# Tuning a nanobody against a nucleotidyltransferase domain

Our target is a nucleotidyltransferase domain protein from the Bacteroidota/Chlorobiota group.

Target sequence: MCLKQANKVKMSEETINKIRKFFKDKPVIKAYLFGSYARNQHDEKSDIDILVELDYSQKVGIEYIRMQIDLEELLNTKVDLVSAGGLSKYVKPYIDKDKVLIYERYN

The site we are looking at combines a cluster of aspartates, a hydrophobic patch and the face of a helix. Against it we place a nanobody of 117 residues, with both chains numbered sequentially rather than by an antibody scheme.

Starting nanobody: QVQLQESGGGLVQPGGSLRLSCAASGFTFLILSERWYRQAPGEEREFVAFISVIGGFTNYADSVKGRFTISRDNGKNTLYLQMNSLKPEDTAVYFCVAKDFFGRFSWGQGTQVTVSS

Computed backbone of the complex, before any changes:
Amino acid sequence: MCLKQANKVKMSEETINKIRKFFKDKPVIKAYLFGSYARNQHDEKSDIDILVELDYSQKVGIEYIRMQIDLEELLNTKVDLVSAGGLSKYVKPYIDKDKVLIYERYN
Amino acid sequence: QVQLQESGGGLVQPGGSLRLSCAASGFTFLILSERWYRQAPGEEREFVAFISVIGGFTNYADSVKGRFTISRDNGKNTLYLQMNSLKPEDTAVYFCVAKDFFGRFSWGQGTQVTVSS
Repeated sequence: MCLKQANKVKMSEETINKIRKFFKDKPVIKAYLFGSYARNQHDEKSDIDILVELDYSQKVGIEYIRMQIDLEELLNTKVDLVSAGGLSKYVKPYIDKDKVLIYERYN
Repeated sequence: QVQLQESGGGLVQPGGSLRLSCAASGFTFLILSERWYRQAPGEEREFVAFISVIGGFTNYADSVKGRFTISRDNGKNTLYLQMNSLKPEDTAVYFCVAKDFFGRFSWGQGTQVTVSS
């Protein structure tokens, strides 16, 4: 999968690269933007909504909570970090329609 | 698409406790996370507490840490704020706020909390 979809959001390339670098040493296989940033409906104070596919072959537990805290510090804004495995069957189609891939391990 | 109704506000003495409730209706399955904000007269709205629906992650403003607890009953789609050790500085209108998976915010009408002797 190519990461070319990330340039369709109005998030700066610098910020996207910060997020990509952040995830490289985390138990994350893929990460996507969703919500207002994926729909180009954000403003300066909008939360950043990130969906992650977690690598459960590693110990994820505390790392998941730490990732949310660390991302908020890195990006100096509120971050909603959501695991893909936590999406209900009722929500998943809405997210899948709008999500934009920003990080993929091994790509 | 989500409607929110707060309740549980009132007058309480310093050091007292109060529990706010916020009932959600409508397309509640779309709620990603919920928050409490407050606004004192003549001031801007101030973040109080946050809870994610998935995973249960919580976060608090420094001014309320250790005194306030946010929680959610997913079966009832009801958000709570347990407020202990209340101070006059906690006097404000408290708003519950829901964020959906589209990044849209829904606000309740607010409930007054007054901490005074």

All structures here are models, and each effect on binding is calculated rather than measured.

At the start, the binder's R35 and K99 reach the target's acidic cluster of D47, D49 and D80. The binder's F101 lies on the hydrophobic patch around the target's F34, and its F57 rests on the helix bearing Q68. Each variant is built on the best design so far and compared with it.

## I54V and F102P

We begin with I54V in CDR2 and F102P in CDR3, which together are predicted to weaken binding. The binder's I54 lies against the target's G86 and L87, and its F102 against R39 and Y94. Both replacements are smaller, but the variant cannot be placed reliably, so we cannot tell which matters. We keep the starting design.

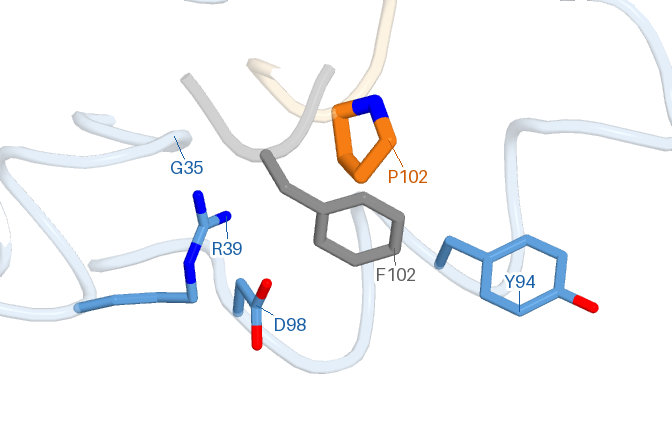
F102P is shown near the target's G35, R39, Y94 and D98, with the old side chain gray, the new one orange and target residues blue. Each close-up shows one of several predicted models, with close polar atoms joined by dashes; some don't hold up in repeat predictions, and the text doesn't count them.

## L32I

With L32I in CDR1, computed binding goes down. The binder's leucine touches the target's F34 and D80. Isoleucine is the same size but branches closer to the backbone, so shape may matter here, although the model leaves its position unresolved.

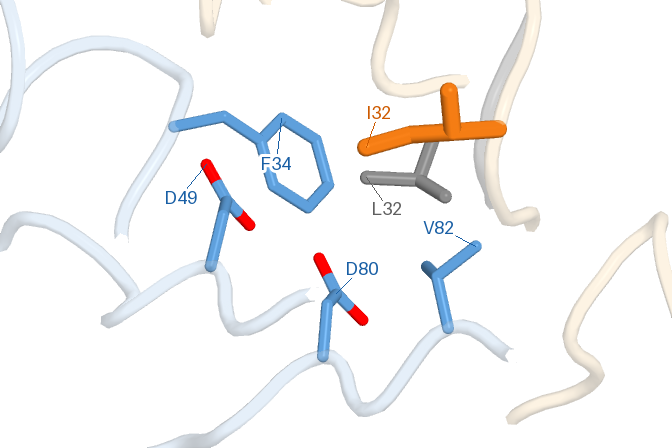
L32I is shown with the target's F34, D49, D80 and V82.

## L32I, R35I and F101V

Combining L32I, R35I and F101V is predicted to destabilize the complex. Isoleucine cannot make the salt bridges that the binder's R35 forms with the target's D47 and D80. Valine offers less surface than the binder's F101 to the target's F34, L87, V91 and I95. No dependable geometry emerges, and L32I is already unfavorable alone, so we cannot divide the blame.

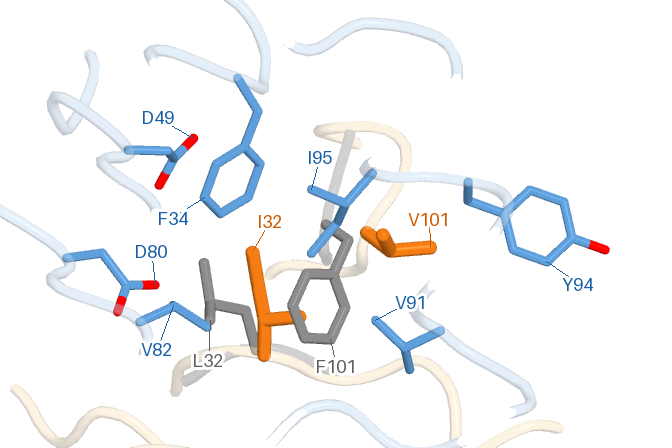
F101V and L32I appear among the target's F34, D80, V82, V91, Y94 and I95.

## L32F and F102H

The pair L32F and F102H is disfavored by the calculation. A ring might crowd the target's F34 and D80, where leucine fits, and histidine is a more polar partner than phenylalanine for the target's Y94. With the binding mode uncertain, both remain guesses.

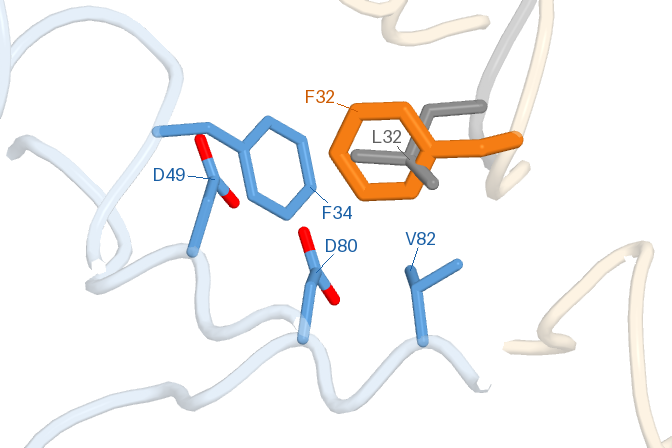
L32F is drawn beside the target's F34, D49, D80 and V82.

## F101D

For F101D, the predicted effect is negative. The binder's phenylalanine sits among the target's F34, L87, V91 and I95, all hydrophobic. We get no trustworthy placement for aspartate, but trading that ring for a short, charged group probably sacrifices packing and makes burial costly.

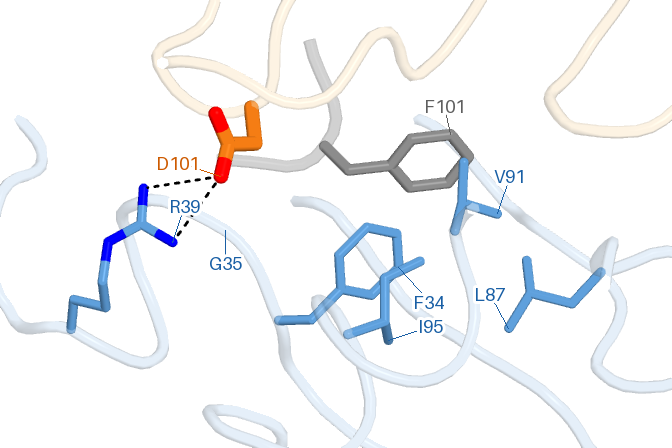
F101D is shown with the target's F34, R39, L87, V91 and I95.

## F29L, V53I and K99Q

Together, F29L, V53I and K99Q lower computed binding. The binder's F29 leans on the target's Y90, its V53 has no lasting contact, and its K99 pairs with the target's D47, D49 and D80. Losing that positive charge is a plausible cause, but the change is not isolated and the variant's orientation is unsettled.

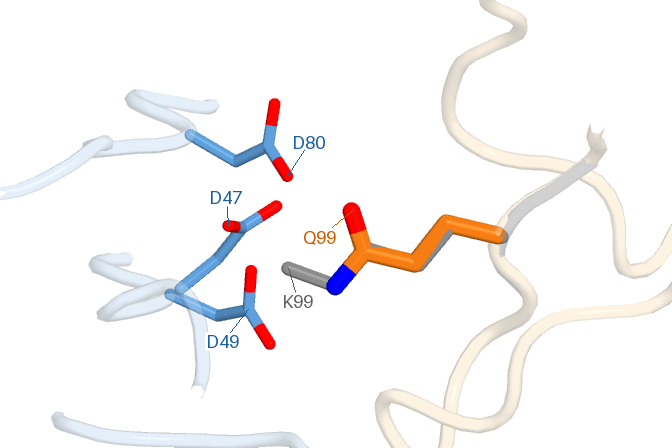
K99Q, laid onto the earlier design's pose, appears with the target's D47, D49 and D80.

## L30F

L30F in CDR1 is predicted to strengthen binding. Leucine touches the target's Y94, while phenylalanine also reaches V91 on the same helix. The wider hydrophobic contact seems to outweigh a loss next door, where the binder's F29 leaves the target's Y90. This becomes the best design so far.

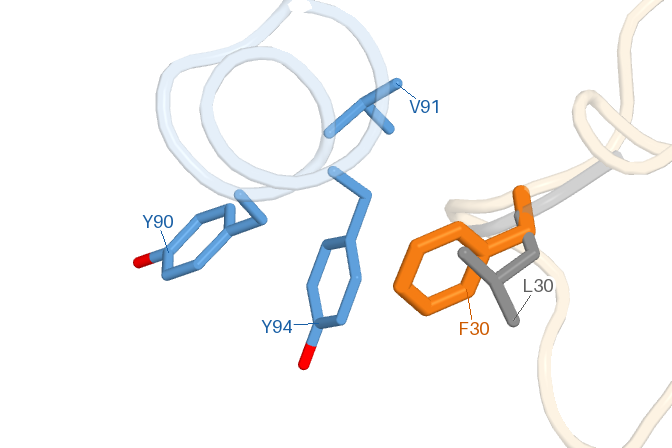
L30F is shown beside the target's Y90, V91 and Y94.

## F30I, F57E and K99H

With F30I, F57E and K99H, computed binding falls sharply. The binder gives up one ring against the target's V91 and Y94, and another against I65, Q68 and I69. Histidine, short and mostly neutral, is also an unlikely substitute for lysine at the aspartates. Any of these could contribute, and the model offers no firm arrangement to inspect.

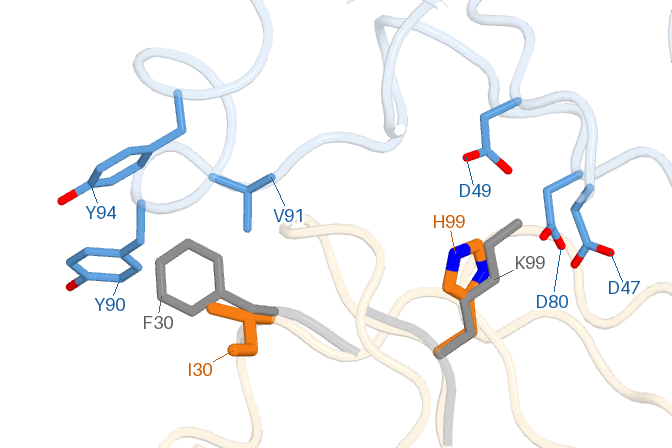
K99H and F30I, laid onto the earlier design's pose, are shown with the target's D47, D49, D80, Y90, V91 and Y94.

## F30L, L32N and F57Y

The calculation strongly disfavors F30L, L32N and F57Y together. The first undoes our earlier gain, the second puts a polar amide where leucine meets the target's F34, and the third adds a hydroxyl to the ring on the target's I65, Q68 and I69. The new contacts are unresolved, and this result cannot judge any one change.

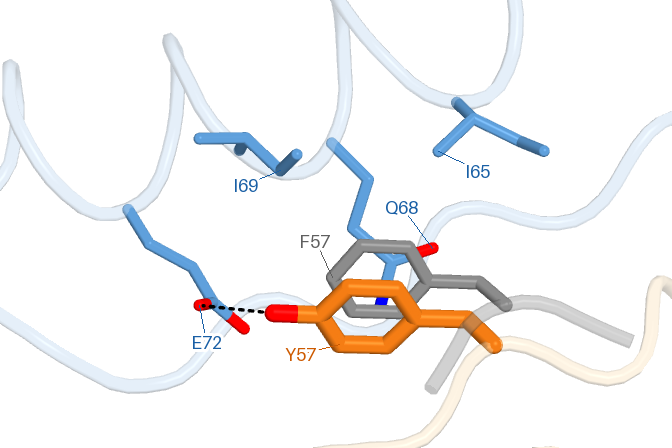
F57Y is drawn with the target's I65, Q68, I69 and E72.

## L32T

L32T alone is predicted to weaken binding greatly. Threonine is shorter and more polar than leucine, and probably covers the target's F34 poorly. That is an inference from chemistry, since the variant has no well-defined position on the target.

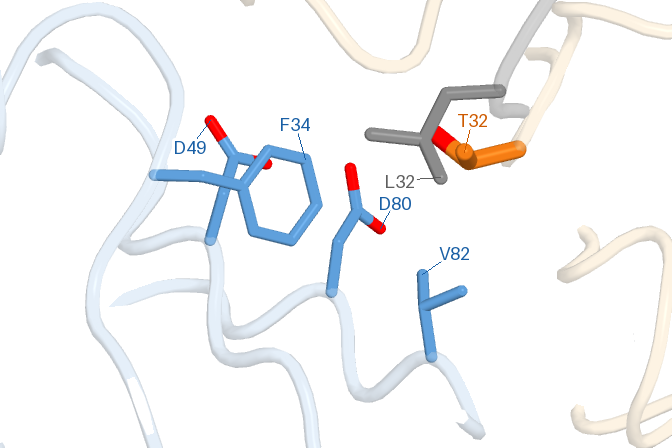
L32T appears next to the target's F34, D49, D80 and V82.

## F30Y

F30Y has a negative predicted effect. The binder's F30 rests on the target's V91 and Y94, and tyrosine adds only a hydroxyl. That group may lack room or a hydrogen-bond partner, but the modelled complex is too uncertain to say.

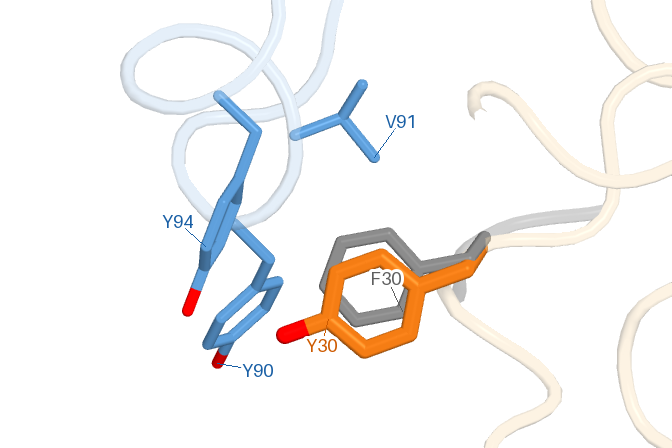
F30Y is shown with the target's Y90, V91 and Y94.

## L32Y

For L32Y, the predicted effect is strongly negative, again without a reliable structure. Tyrosine may be too bulky for the space by the target's F34 and D80. Smaller, larger and differently branched replacements have all fared worse, which suggests a close fit around leucine.

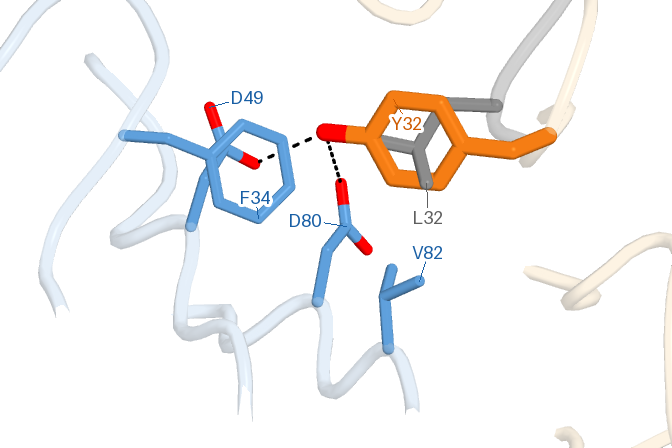
L32Y is drawn near the target's F34, D49, D80 and V82.

## F30Y and I54P

F30Y with I54P is predicted to destabilize the complex severely. The binder's I54 now touches the target's G86, and proline could distort CDR2 there. The drop is larger than for F30Y alone, which points to an added cost from proline, though we cannot see where this variant would sit.

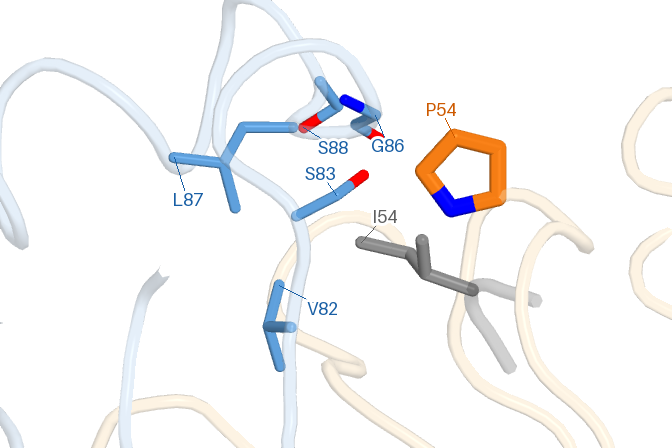
I54P is shown with the target's V82, S83, G86, L87 and S88.

## K99Y

Computed binding drops steeply with K99Y. Lysine's flexible, positive side chain forms salt bridges with the target's D47, D49 and D80, which neutral tyrosine cannot do. The new geometry is unclear, but this isolated change supports a need for charge, as the glutamine and histidine variants hinted.

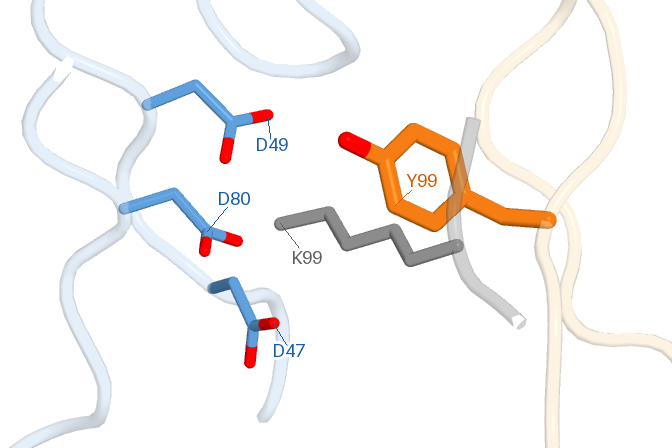
K99Y, laid onto the earlier design's pose, is drawn with the target's D47, D49 and D80.

## F50Y and G55N

F50Y and G55N, both in CDR2, are predicted to stabilize the complex. Tyrosine keeps phenylalanine's contact with the target's D80, adds one with K78, and hydrogen-bonds to Q68 and D80. Where glycine only grazes the target's Y64, asparagine packs against Y64 and I65 and hydrogen-bonds to Q68 and the backbone of L81.

Both changes thus help span the target's helix and strand, so we cannot credit either alone. The binder's I54 loses the target's G86, and we carry the pair forward.

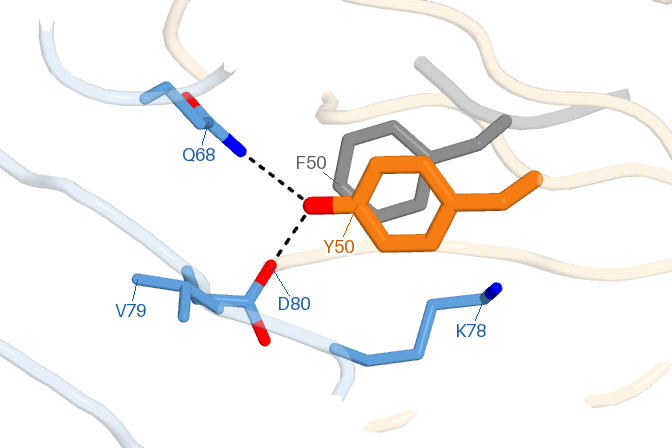
F50Y is shown with the target's Q68, K78, V79 and D80.

## N59Y

N59Y in CDR2 is predicted to weaken binding. Tyrosine keeps asparagine's hydrogen bond to the target's E72 and adds packing against E72 and K78. However, the binder's I54 loses the target's V82, and its N55 loses I65. The bulkier residue may shift the loop, costing more than it gains, so asparagine stays.

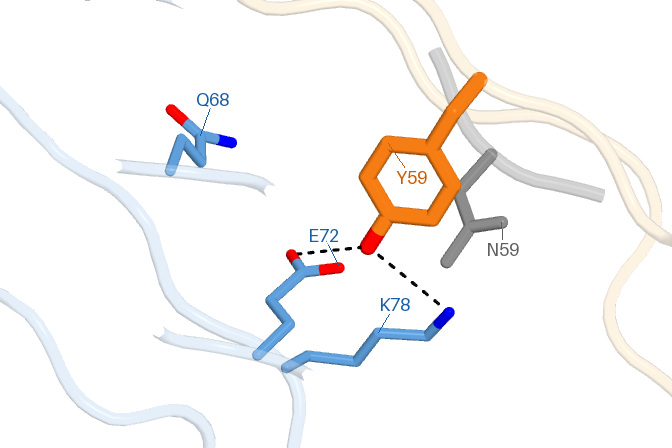
N59Y appears beside the target's Q68, E72 and K78.

## I54V

On its own, I54V raises computed binding. Isoleucine now lies against the target's V82, whereas valine only brushes L81 and V82. The contacts do not explain the gain, though a smaller side chain might let the remodelled loop settle. A change from our unfavorable first pair now joins the best design so far.

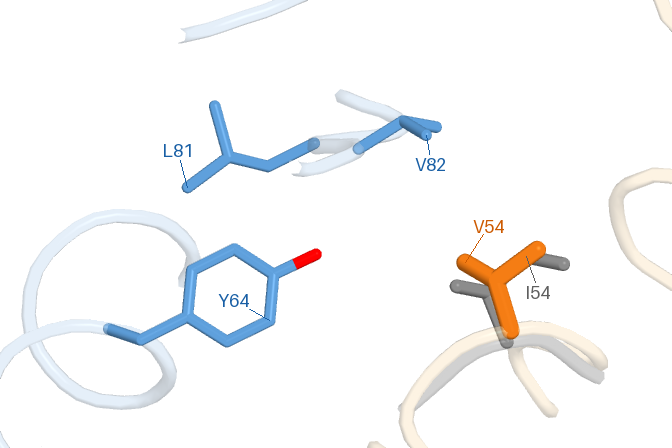
I54V is drawn with the target's Y64, L81 and V82.

## F30L, F57Y and F102P

The calculation favors F30L, F57Y and F102P together, and we keep all three. The binder's L30 gives up the target's V91 but holds Y94. Its Y57 preserves the ring's packing on the target's I65, Q68, I69 and E72, and adds a hydrogen bond to E72. Its P102 still touches the target's Y94 and gains a backbone hydrogen bond to R39.

The added bonds may explain the gain, but no change is isolated. Each appeared earlier in a losing combination, so a group's result is no verdict on its members.

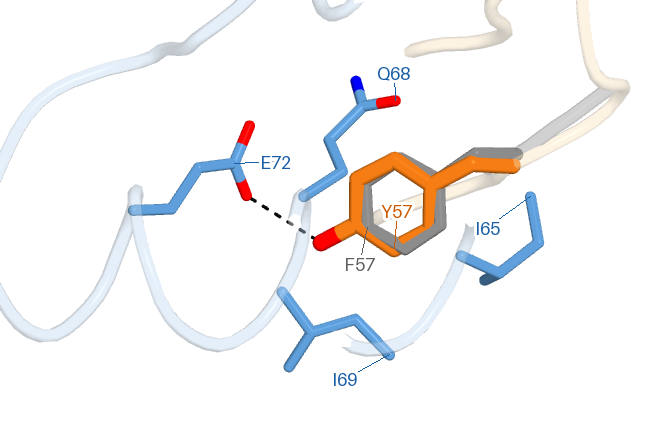
F57Y is shown against the target's I65, Q68, I69 and E72.

## What this target wants

That last variant is the best overall, with a confidently modelled interface and predicted binding far stronger than at the start. It carries F50Y, I54V, G55N, F57Y and F102P, with leucine restored at position 30.

Final nanobody: QVQLQESGGGLVQPGGSLRLSCAASGFTFLILSERWYRQAPGEEREFVAYISVVNGYTNYADSVKGRFTISRDNGKNTLYLQMNSLKPEDTAVYFCVAKDFPGRFSWGQGTQVTVSS

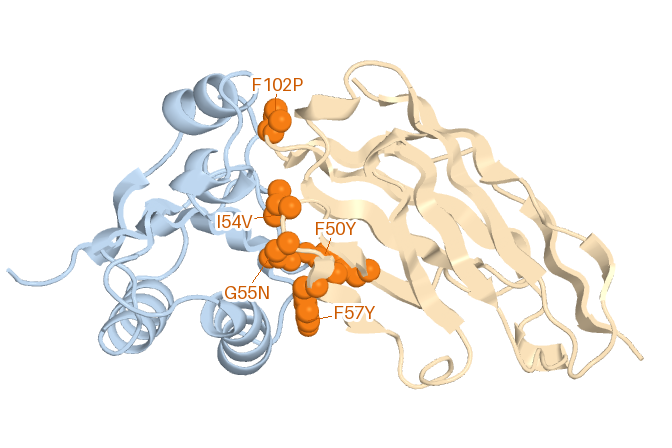
The whole final complex shows the target in pale blue, the binder in pale orange and the side chains that differ from the start as orange spheres.

The predictions favor positive charge against the target's aspartates, supplied by the binder's K99 and R35, although only K99 is tested alone. They favor hydrophobic cover for the target's F34 and its neighbors, from phenylalanine at binder position 101 and specifically leucine at 32. Against the target's Y94, leucine or phenylalanine serves at binder position 30, depending on context, and proline is accommodated at 102.

In CDR2, they favor side chains that both pack and hydrogen-bond: Y50, N55 and Y57, facing the target's Q68, E72 and D80, with a small valine at 54 alongside them.

They argue against replacing the binder's L32, removing the charge at 99, putting an acid at 101, or placing tyrosine at 30 or 59. In these models, an added hydroxyl is most promising where it finds a polar partner and leaves the neighboring contacts intact.